Reading the interface of a minibinder for an HTH-type transcriptional regulator

The starting design is a 65-residue minibinder with two helices, and modeling cannot say with confidence how it sits on its target, an HTH-type transcriptional regulator from Actinomycetes.

Starting design: SEEEKRELERLLIRVQIELAITLSDLAIKAAKSGSPEDKKEVIRITKIFERIWDKLEEMIREAAQ

Target: MCGRKATMDGAAESLDRLFRALADPTRRDILRRVGQAEHSVSALARAYPLSFAAVQKHVALLEKAGLVSKHRHGREHLVRPLPSGLRSVRTALDELAVLWEQRIGQMDALLTDSRAAPDEERARPESQEGQVP

Here is the predicted structure of the unmutated complex.
């Protein structure tokens, strides 16, 4: 289980990076714009009341999260959504959902087994173990 | 048609983007809280987007034929 825990921690950190990249409204708007049509970083910078460097940072965060790519074309850097990156978001969410379903199911099974076992009266404050009617 | 296919592909990208945006905050909150209730909510919403995503991919395949 140690390897599984380390993998789950690493997956949670990767998802955190991905989802934090999308928590900012400007980055969400950038992603929507490039989903409609190809944009250069310069064109994106003109669309916001932000410095060019600030827009570059937003695009870089989206790129590190795997949601867009930059493609150099002449002196311009064109920004495109990455369909493969968007599929990876879905895949990561599906895997996380499966892991959470399994953990929740394991807890439910343990609680059901505890209830099915002979048990003591819940209401009594005494420390009688196994004292069950 | 190719035009219909392209329109559906753009819609799929928008759905994918909205999925990523909506679920990123919920999934991060659920992961940090550890709450089974928060995790169940993320699981349910993920499945809804899955169905929409899969339907759009089906429609794109049909438009390509």
């Amino acid at each position: 289980m140690c390897g599984r825990k380390a993998t789950m921690d690493g997956a949670a950190e990767s998802l955190d990076r991905l989802f934090r990249a999308l928590a900012d409204p400007t980055r969400r708007d950038i992603l929507r714009r490039v989903g409609q049509a190809e944009h250069s970083v310069s064109a994106l910078a003109r669309a916001y009341p932000l410095s060019f460097a600030a827009v570059q940072k937003h695009v870089a965060l989206l790129e590190k999260a795997g949601l867009v790519s930059k493609h150099r074309h002449g002196r311009e850097h064109l920004v495109r959504p990455l369909p493969s990156g968007l599929r990876s978001v879905r895949t990561a969410l599906d895997e996380l959902a499966v892991l959470w379903e399994q953990r929740i199911g394991q807890m439910d099974a343990l609680l059901t087994d505890s209830r099915a076992a002979p048990d003591e009266e819940r209401a009594r404050p005494e420390s009688q173990e196994g004292q069950v009617p | 048609s190719e035009e219909e296919k392209r329109e559906l592909e753009r819609l799929l990208i928008r759905v994918q983007i909205e999925l990523a945006i909506t679920l990123s905050d919920l999934a991060i909150k659920a992961a940090k809280s550890g709450s089974p209730e928060d995790k169940k909510e993320v699981i349910r919403i993920t499945k809804i987007f899955e169905r929409i995503w899969d339907k759009l991919e089906e429609m794109i395949r049909e438009a390509a034929q």

All structures and binding effects here are computed, and none has been tested by experiment. Each trial mutates the reference, the best design so far, and mutations carry forward only when their variant becomes the new reference. Residues belong to the binder unless marked as the target's.

1. Q: Is R14H/E57Y predicted to harm or help the complex? A: To harm it. The mutations remove a charge from each helix, but neither this variant nor the start can be placed reliably, so contacts offer no explanation.

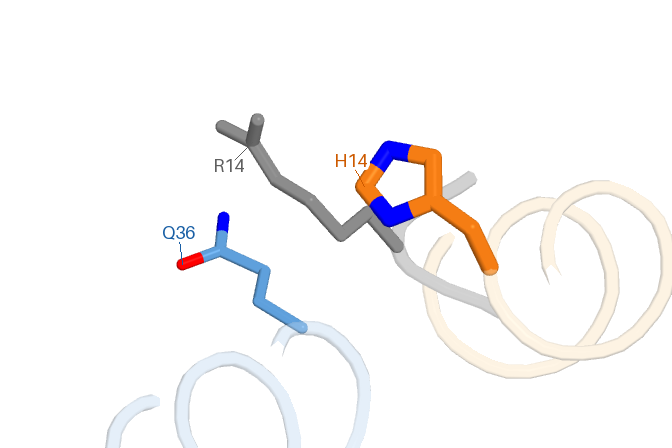
R14H is shown with target Q36, the old side chain in gray, the new in orange and the target residue in blue. Each close-up shows one of several predicted models, with close polar atoms joined by dashes; a bond that most other predictions lack is treated as absent in the text.

2. Q: Does E50D weaken or strengthen modeled binding? A: It strengthens it, and the variant becomes the reference. The binder now takes a well-defined position, with D50 on helix 2 lying against target R90 and forming a salt bridge to it. The shorter acid may suit that arginine better, despite the nearby negative charge of target D94.

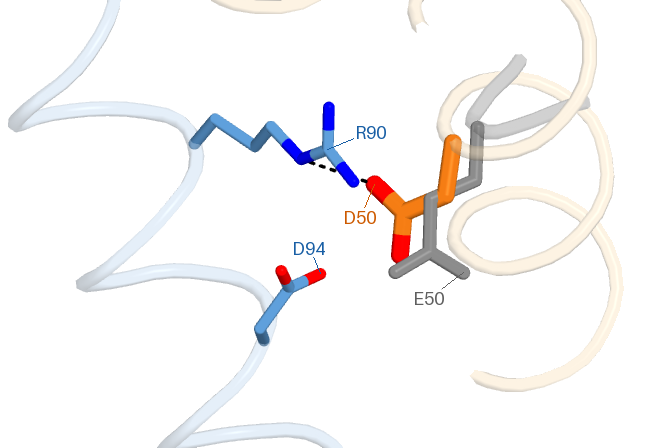
E50D is shown with target R90 and D94, the earlier binder overlaid on the variant's pose.

3. Q: Is the I21D/K39V variant expected to bind more tightly than the reference? A: No, far less tightly. In the reference, I21 rests on target R28 and R32, and K39 lies against target W100, near the like charge of target R103. The variant's placement is uncertain. Losing either set of contacts could be responsible, and this trial cannot separate them.

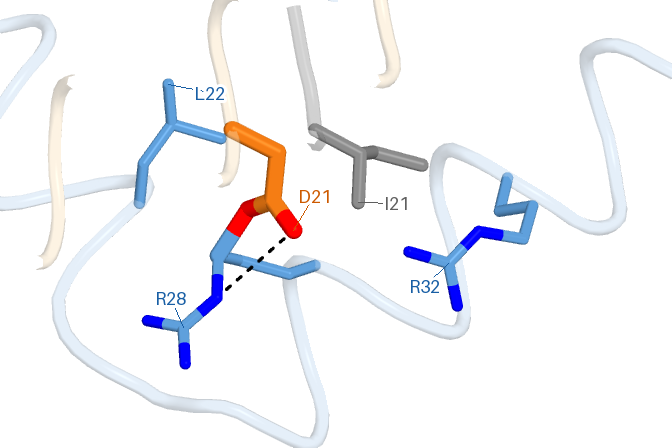
I21D is shown with target L22, R28 and R32.

4. Q: Is I17W harmful or helpful to the modeled complex? A: Very harmful. I17, on helix 1, nestles among target L31, R32, P81 and L86, whereas the tryptophan variant has no dependable position. The large ring system probably cannot fit the space that isoleucine fills.

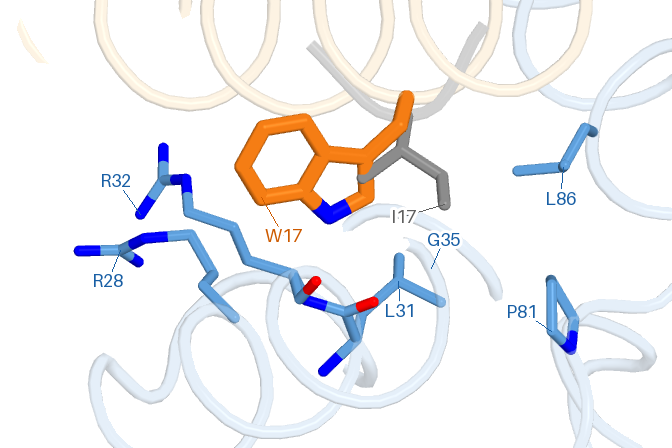
I17W is overlaid on the earlier design's pose, with target R28, L31, R32, G35, P81 and L86.

5. Q: Does P36V/W53L weaken or strengthen predicted binding? A: It strengthens it greatly, and both mutations enter the reference. On helix 2, V36 presses against target I104, which proline only grazes. L53 keeps tryptophan's contact with target R90 but leaves target R87, and the salt bridge from E57 moves from target R87 to R90. I13 gains target P83 and L86, while D50 stops packing against target R90 but keeps its salt bridge. A better hydrophobic fit is plausible, though neither mutation can be credited alone.

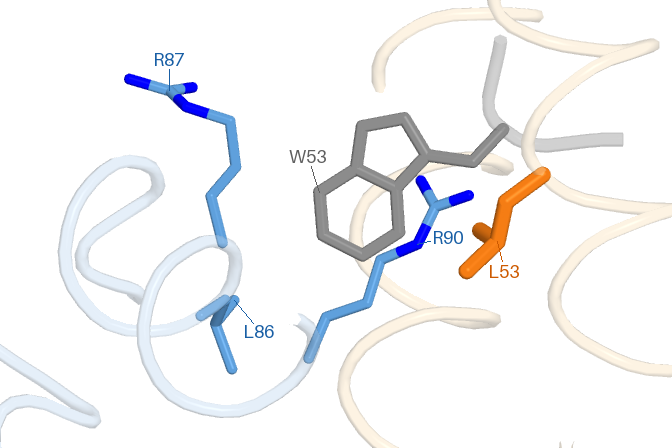
W53L is shown with target L86, R87 and R90.

6. Q: Is the L19H variant predicted to bind more tightly than the reference? A: Yes, and it becomes the new reference. L19, on helix 1, contacts target R90, and histidine reaches target L93 as well. S24 also picks up target L22. The flat ring may span the arginine and leucine better than a branched side chain does.

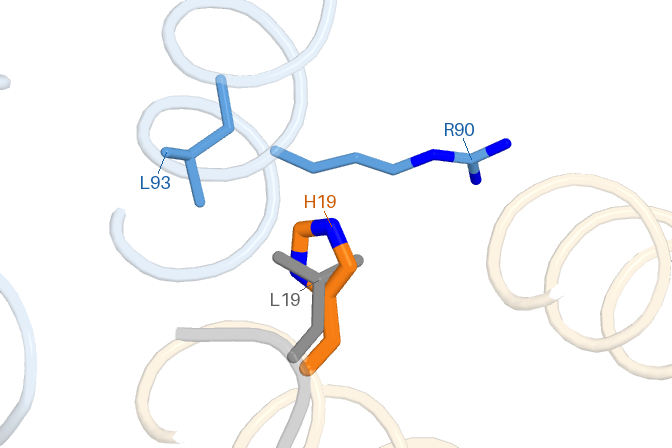
L19H is shown with target R90 and L93.

7. Q: Is H19I expected to harm or help the complex? A: To harm it badly. Isoleucine loses histidine's contact with target R90 and only brushes target L93. Shape and reach seem to matter more here than hydrophobicity.

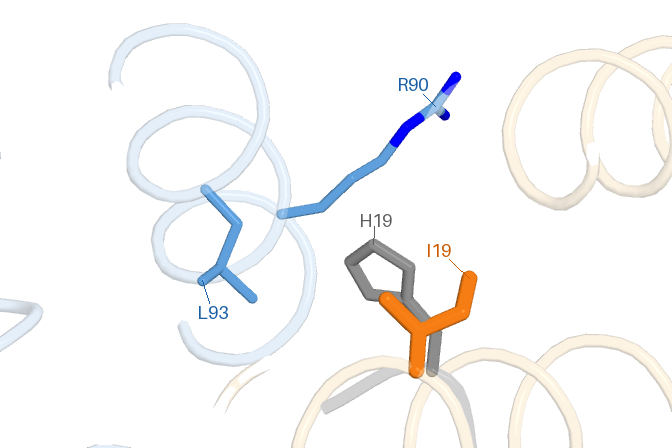
H19I is shown with target R90 and L93.

8. Q: Does I21Q/S24V weaken or strengthen computed binding? A: It weakens it sharply. I21 lies against target R28, L31 and R32. Glutamine keeps target R32 and hydrogen-bonds to the backbone of target R28, but loses target L31. V24 adds target L93 to serine's contacts with target F19 and L22. Nearby, D25 and I28 gain contacts, while I13 loses target L86 and R14 loses target G35 and Q36. The gains apparently fail to repay the lost packing, though either mutation could be at fault.

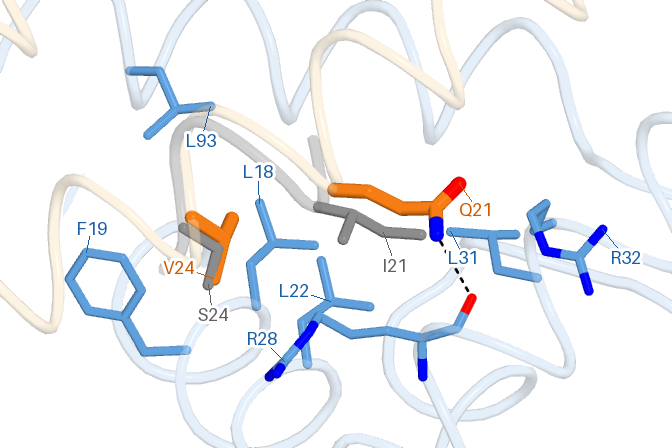
I21Q/S24V is shown with target L18, F19, L22, R28, L31, R32 and L93.

9. Q: Is the I21Y variant expected to bind more tightly than the reference? A: No, far less tightly. Tyrosine retains target R28 and R32 but loses target L31, and the binder shifts. I13 comes away from target P81 and L86, and R14 from target G35, suggesting that the bulky ring unseats helix 1.

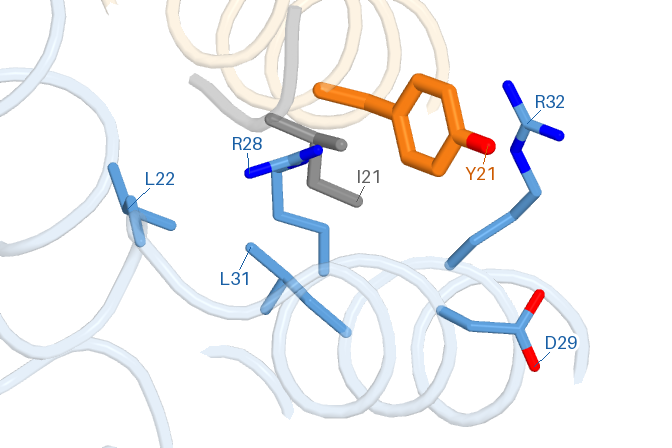
I21Y is shown with target L22, R28, D29, L31 and R32.

10. Q: Is I13T harmful or helpful to the predicted complex? A: Neither; it is roughly neutral, and the reference stands. Threonine keeps isoleucine's contact with target P81 but gives up target P83 and L86, so those contacts appear to contribute little from this position.

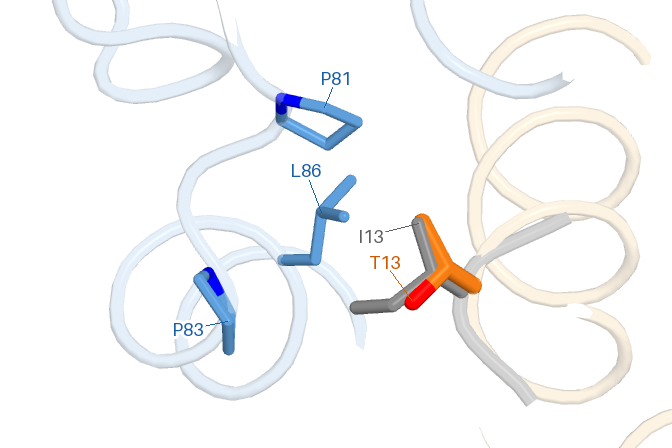
I13T is shown with target P81, P83 and L86.

11. Q: Does I43K weaken or strengthen modeled binding? A: It weakens it severely. I43, on helix 2, sits against target W100 and E101, and with lysine the binder can no longer be placed reliably. Although lysine could in principle pair with the glutamate, compact nonpolar packing against the tryptophan seems more valuable.

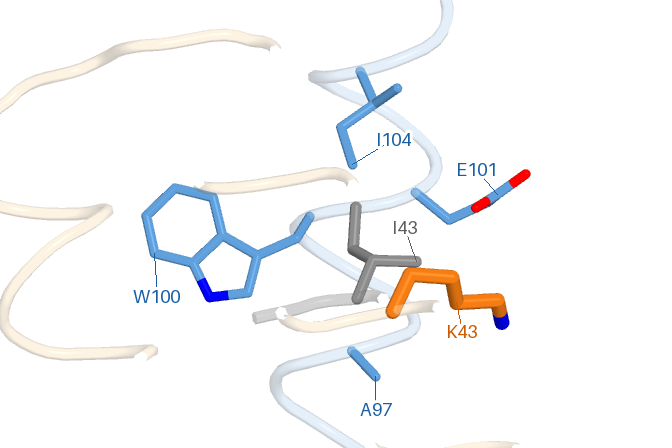
I43K is shown with target A97, W100, E101 and I104.

12. Q: Is the E18Q variant predicted to bind more tightly than the reference? A: No, less tightly. E18, on helix 1, lies against target R32 and forms a salt bridge with it, whereas glutamine makes no lasting contact. A20 gains target V89, but I17 loses target R32 and I13 loses target P83 and L86. Since glutamate and glutamine are similar in size, the missing charge is the likely cause.

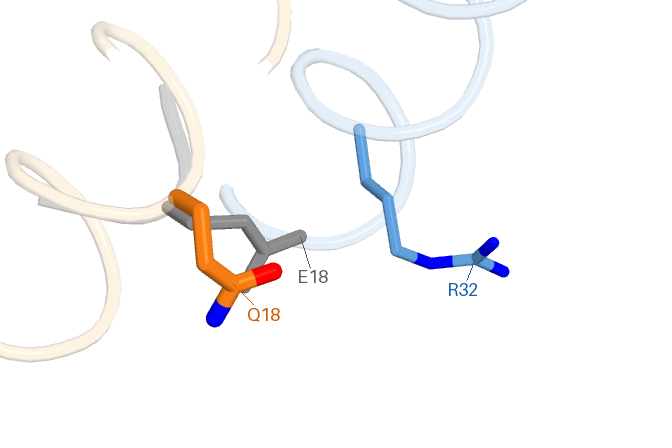
E18Q is shown with target R32.

13. Q: Is A20I/D50P harmful or helpful to the modeled complex? A: Very harmful. A20 only skims target L22, V89 and L93, while isoleucine packs against target L86 and V89. P50 forfeits the salt bridge to target R90, and H19 loses target L93. Proline may distort helix 2 and isoleucine may crowd the interface, but their effects are not separated.

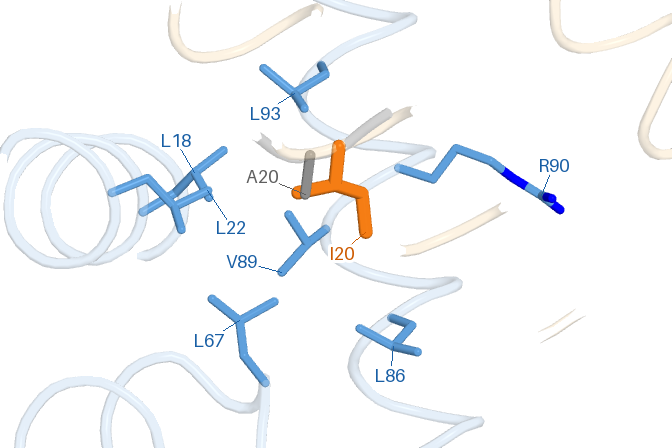
A20I is shown with target L18, L22, L67, L86, V89, R90 and L93.

14. Q: Does I13L/K47R weaken or strengthen predicted binding? A: It weakens it. R47 preserves lysine's salt bridge to target E101. L13 keeps target P81 but loses target P83 and L86, and R14 loses target G35. T13 sheds the same contacts as L13 without evident cost, so the losses at position 13 do not by themselves explain the result.

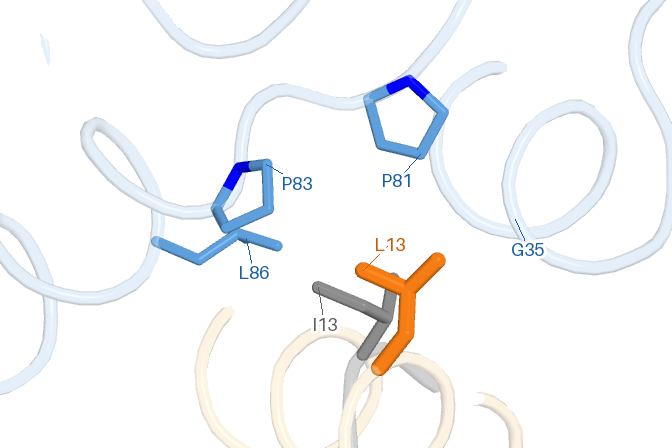
I13L is shown with target G35, P81, P83 and L86.

15. Q: Is the I43N variant expected to bind more tightly than the reference? A: No, far less tightly. Asparagine still meets target E101 but loses target W100. Together with I43K, this suggests that the tryptophan needs a hydrophobic partner at position 43.

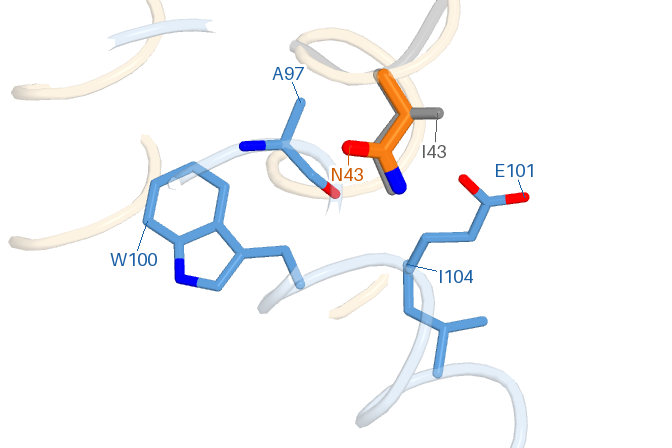
I43N is shown with target A97, W100, E101 and I104.

16. Q: Is L12Y predicted to harm or help the complex? A: Neither, so the reference keeps leucine. L12 has no persistent contact with the target, and tyrosine merely grazes target R90. This helix 1 position is probably too peripheral to matter much.

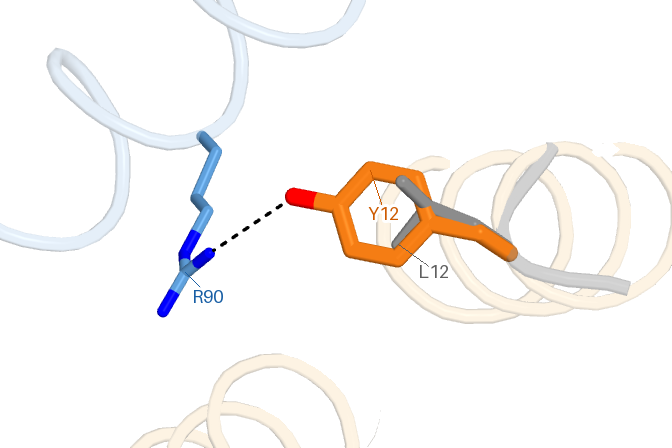
L12Y is shown with target R90.

17. Q: Does K47R alone weaken or strengthen computed binding? A: Neither; it holds steady, and the reference is unchanged. Either positive side chain bridges from helix 2 to target E101. This points to I13L, alone or in combination, as the source of the decline in trial 14, perhaps because leucine lacks the branch near the backbone that isoleucine and threonine share.

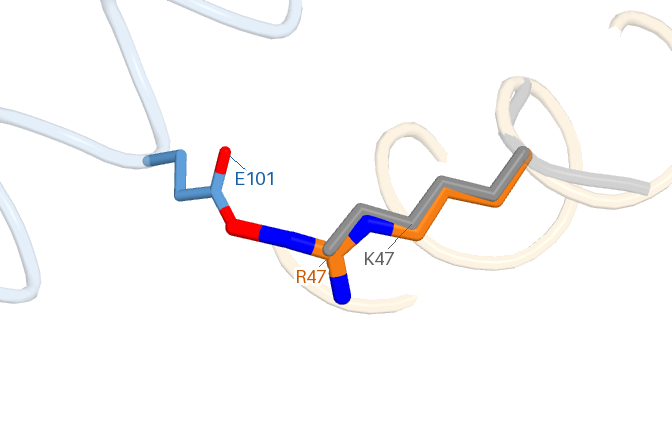
K47R is shown with target E101.

18. Q: Is the I21V variant predicted to bind more tightly than the reference? A: No, less tightly. Valine keeps target R28 and R32 but falls short of target L31. A20 gains target V89 and D25 forms a salt bridge with target R28, while I13 and R14 lose contacts. Glutamine and tyrosine also miss target L31, so isoleucine's length and shape seem especially well matched to this spot.

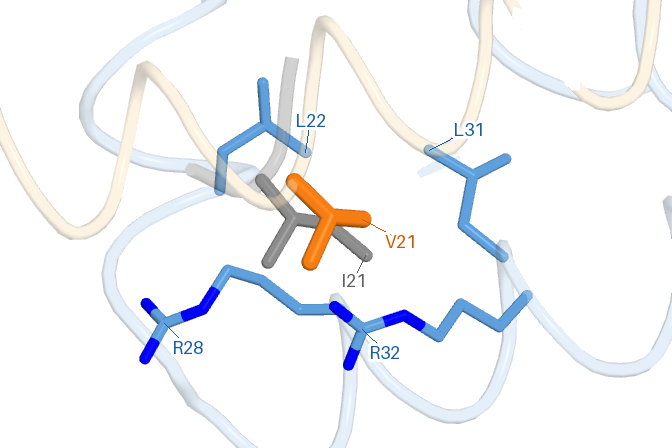
I21V is shown with target L22, R28, L31 and R32.

The best design overall is the trial 6 variant, which carries L19H/P36V/E50D/W53L. It is predicted to bind far better than the start, and its interface is modeled with confidence.

Final design: SEEEKRELERLLIRVQIEHAITLSDLAIKAAKSGSVEDKKEVIRITKIFDRILDKLEEMIREAAQ

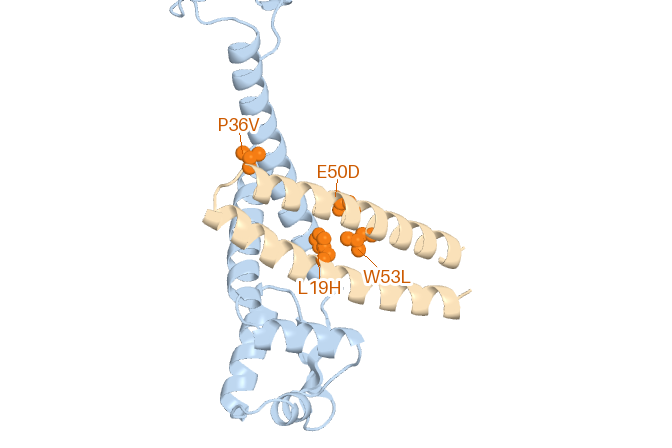
The whole final complex is shown with the target in pale blue, the binder in pale orange and the side chains that differ from the start as orange spheres.

On helix 1, the predictions favor isoleucine at 17 and 21 against target L31 and R32, a negative charge at 18 for target R32, and histidine at 19 across target R90 and L93. On helix 2, they favor hydrophobic isoleucine at 43 against target W100, and aspartate at 50, which joins D54 and E57 in pairing with target R90. V36 on target I104 and L53 on target R90 are favored as a pair.

The predictions tolerate tyrosine at 12, threonine at 13 and arginine at 47. They argue against large aromatic rings at 17 or 21, a shorter side chain at 21, loss of the charge at 18, isoleucine at 19, and polar or charged residues at 43. Polar residues at 21, extra bulk at 20 and proline at 50 also look risky, though that evidence comes only from paired mutations.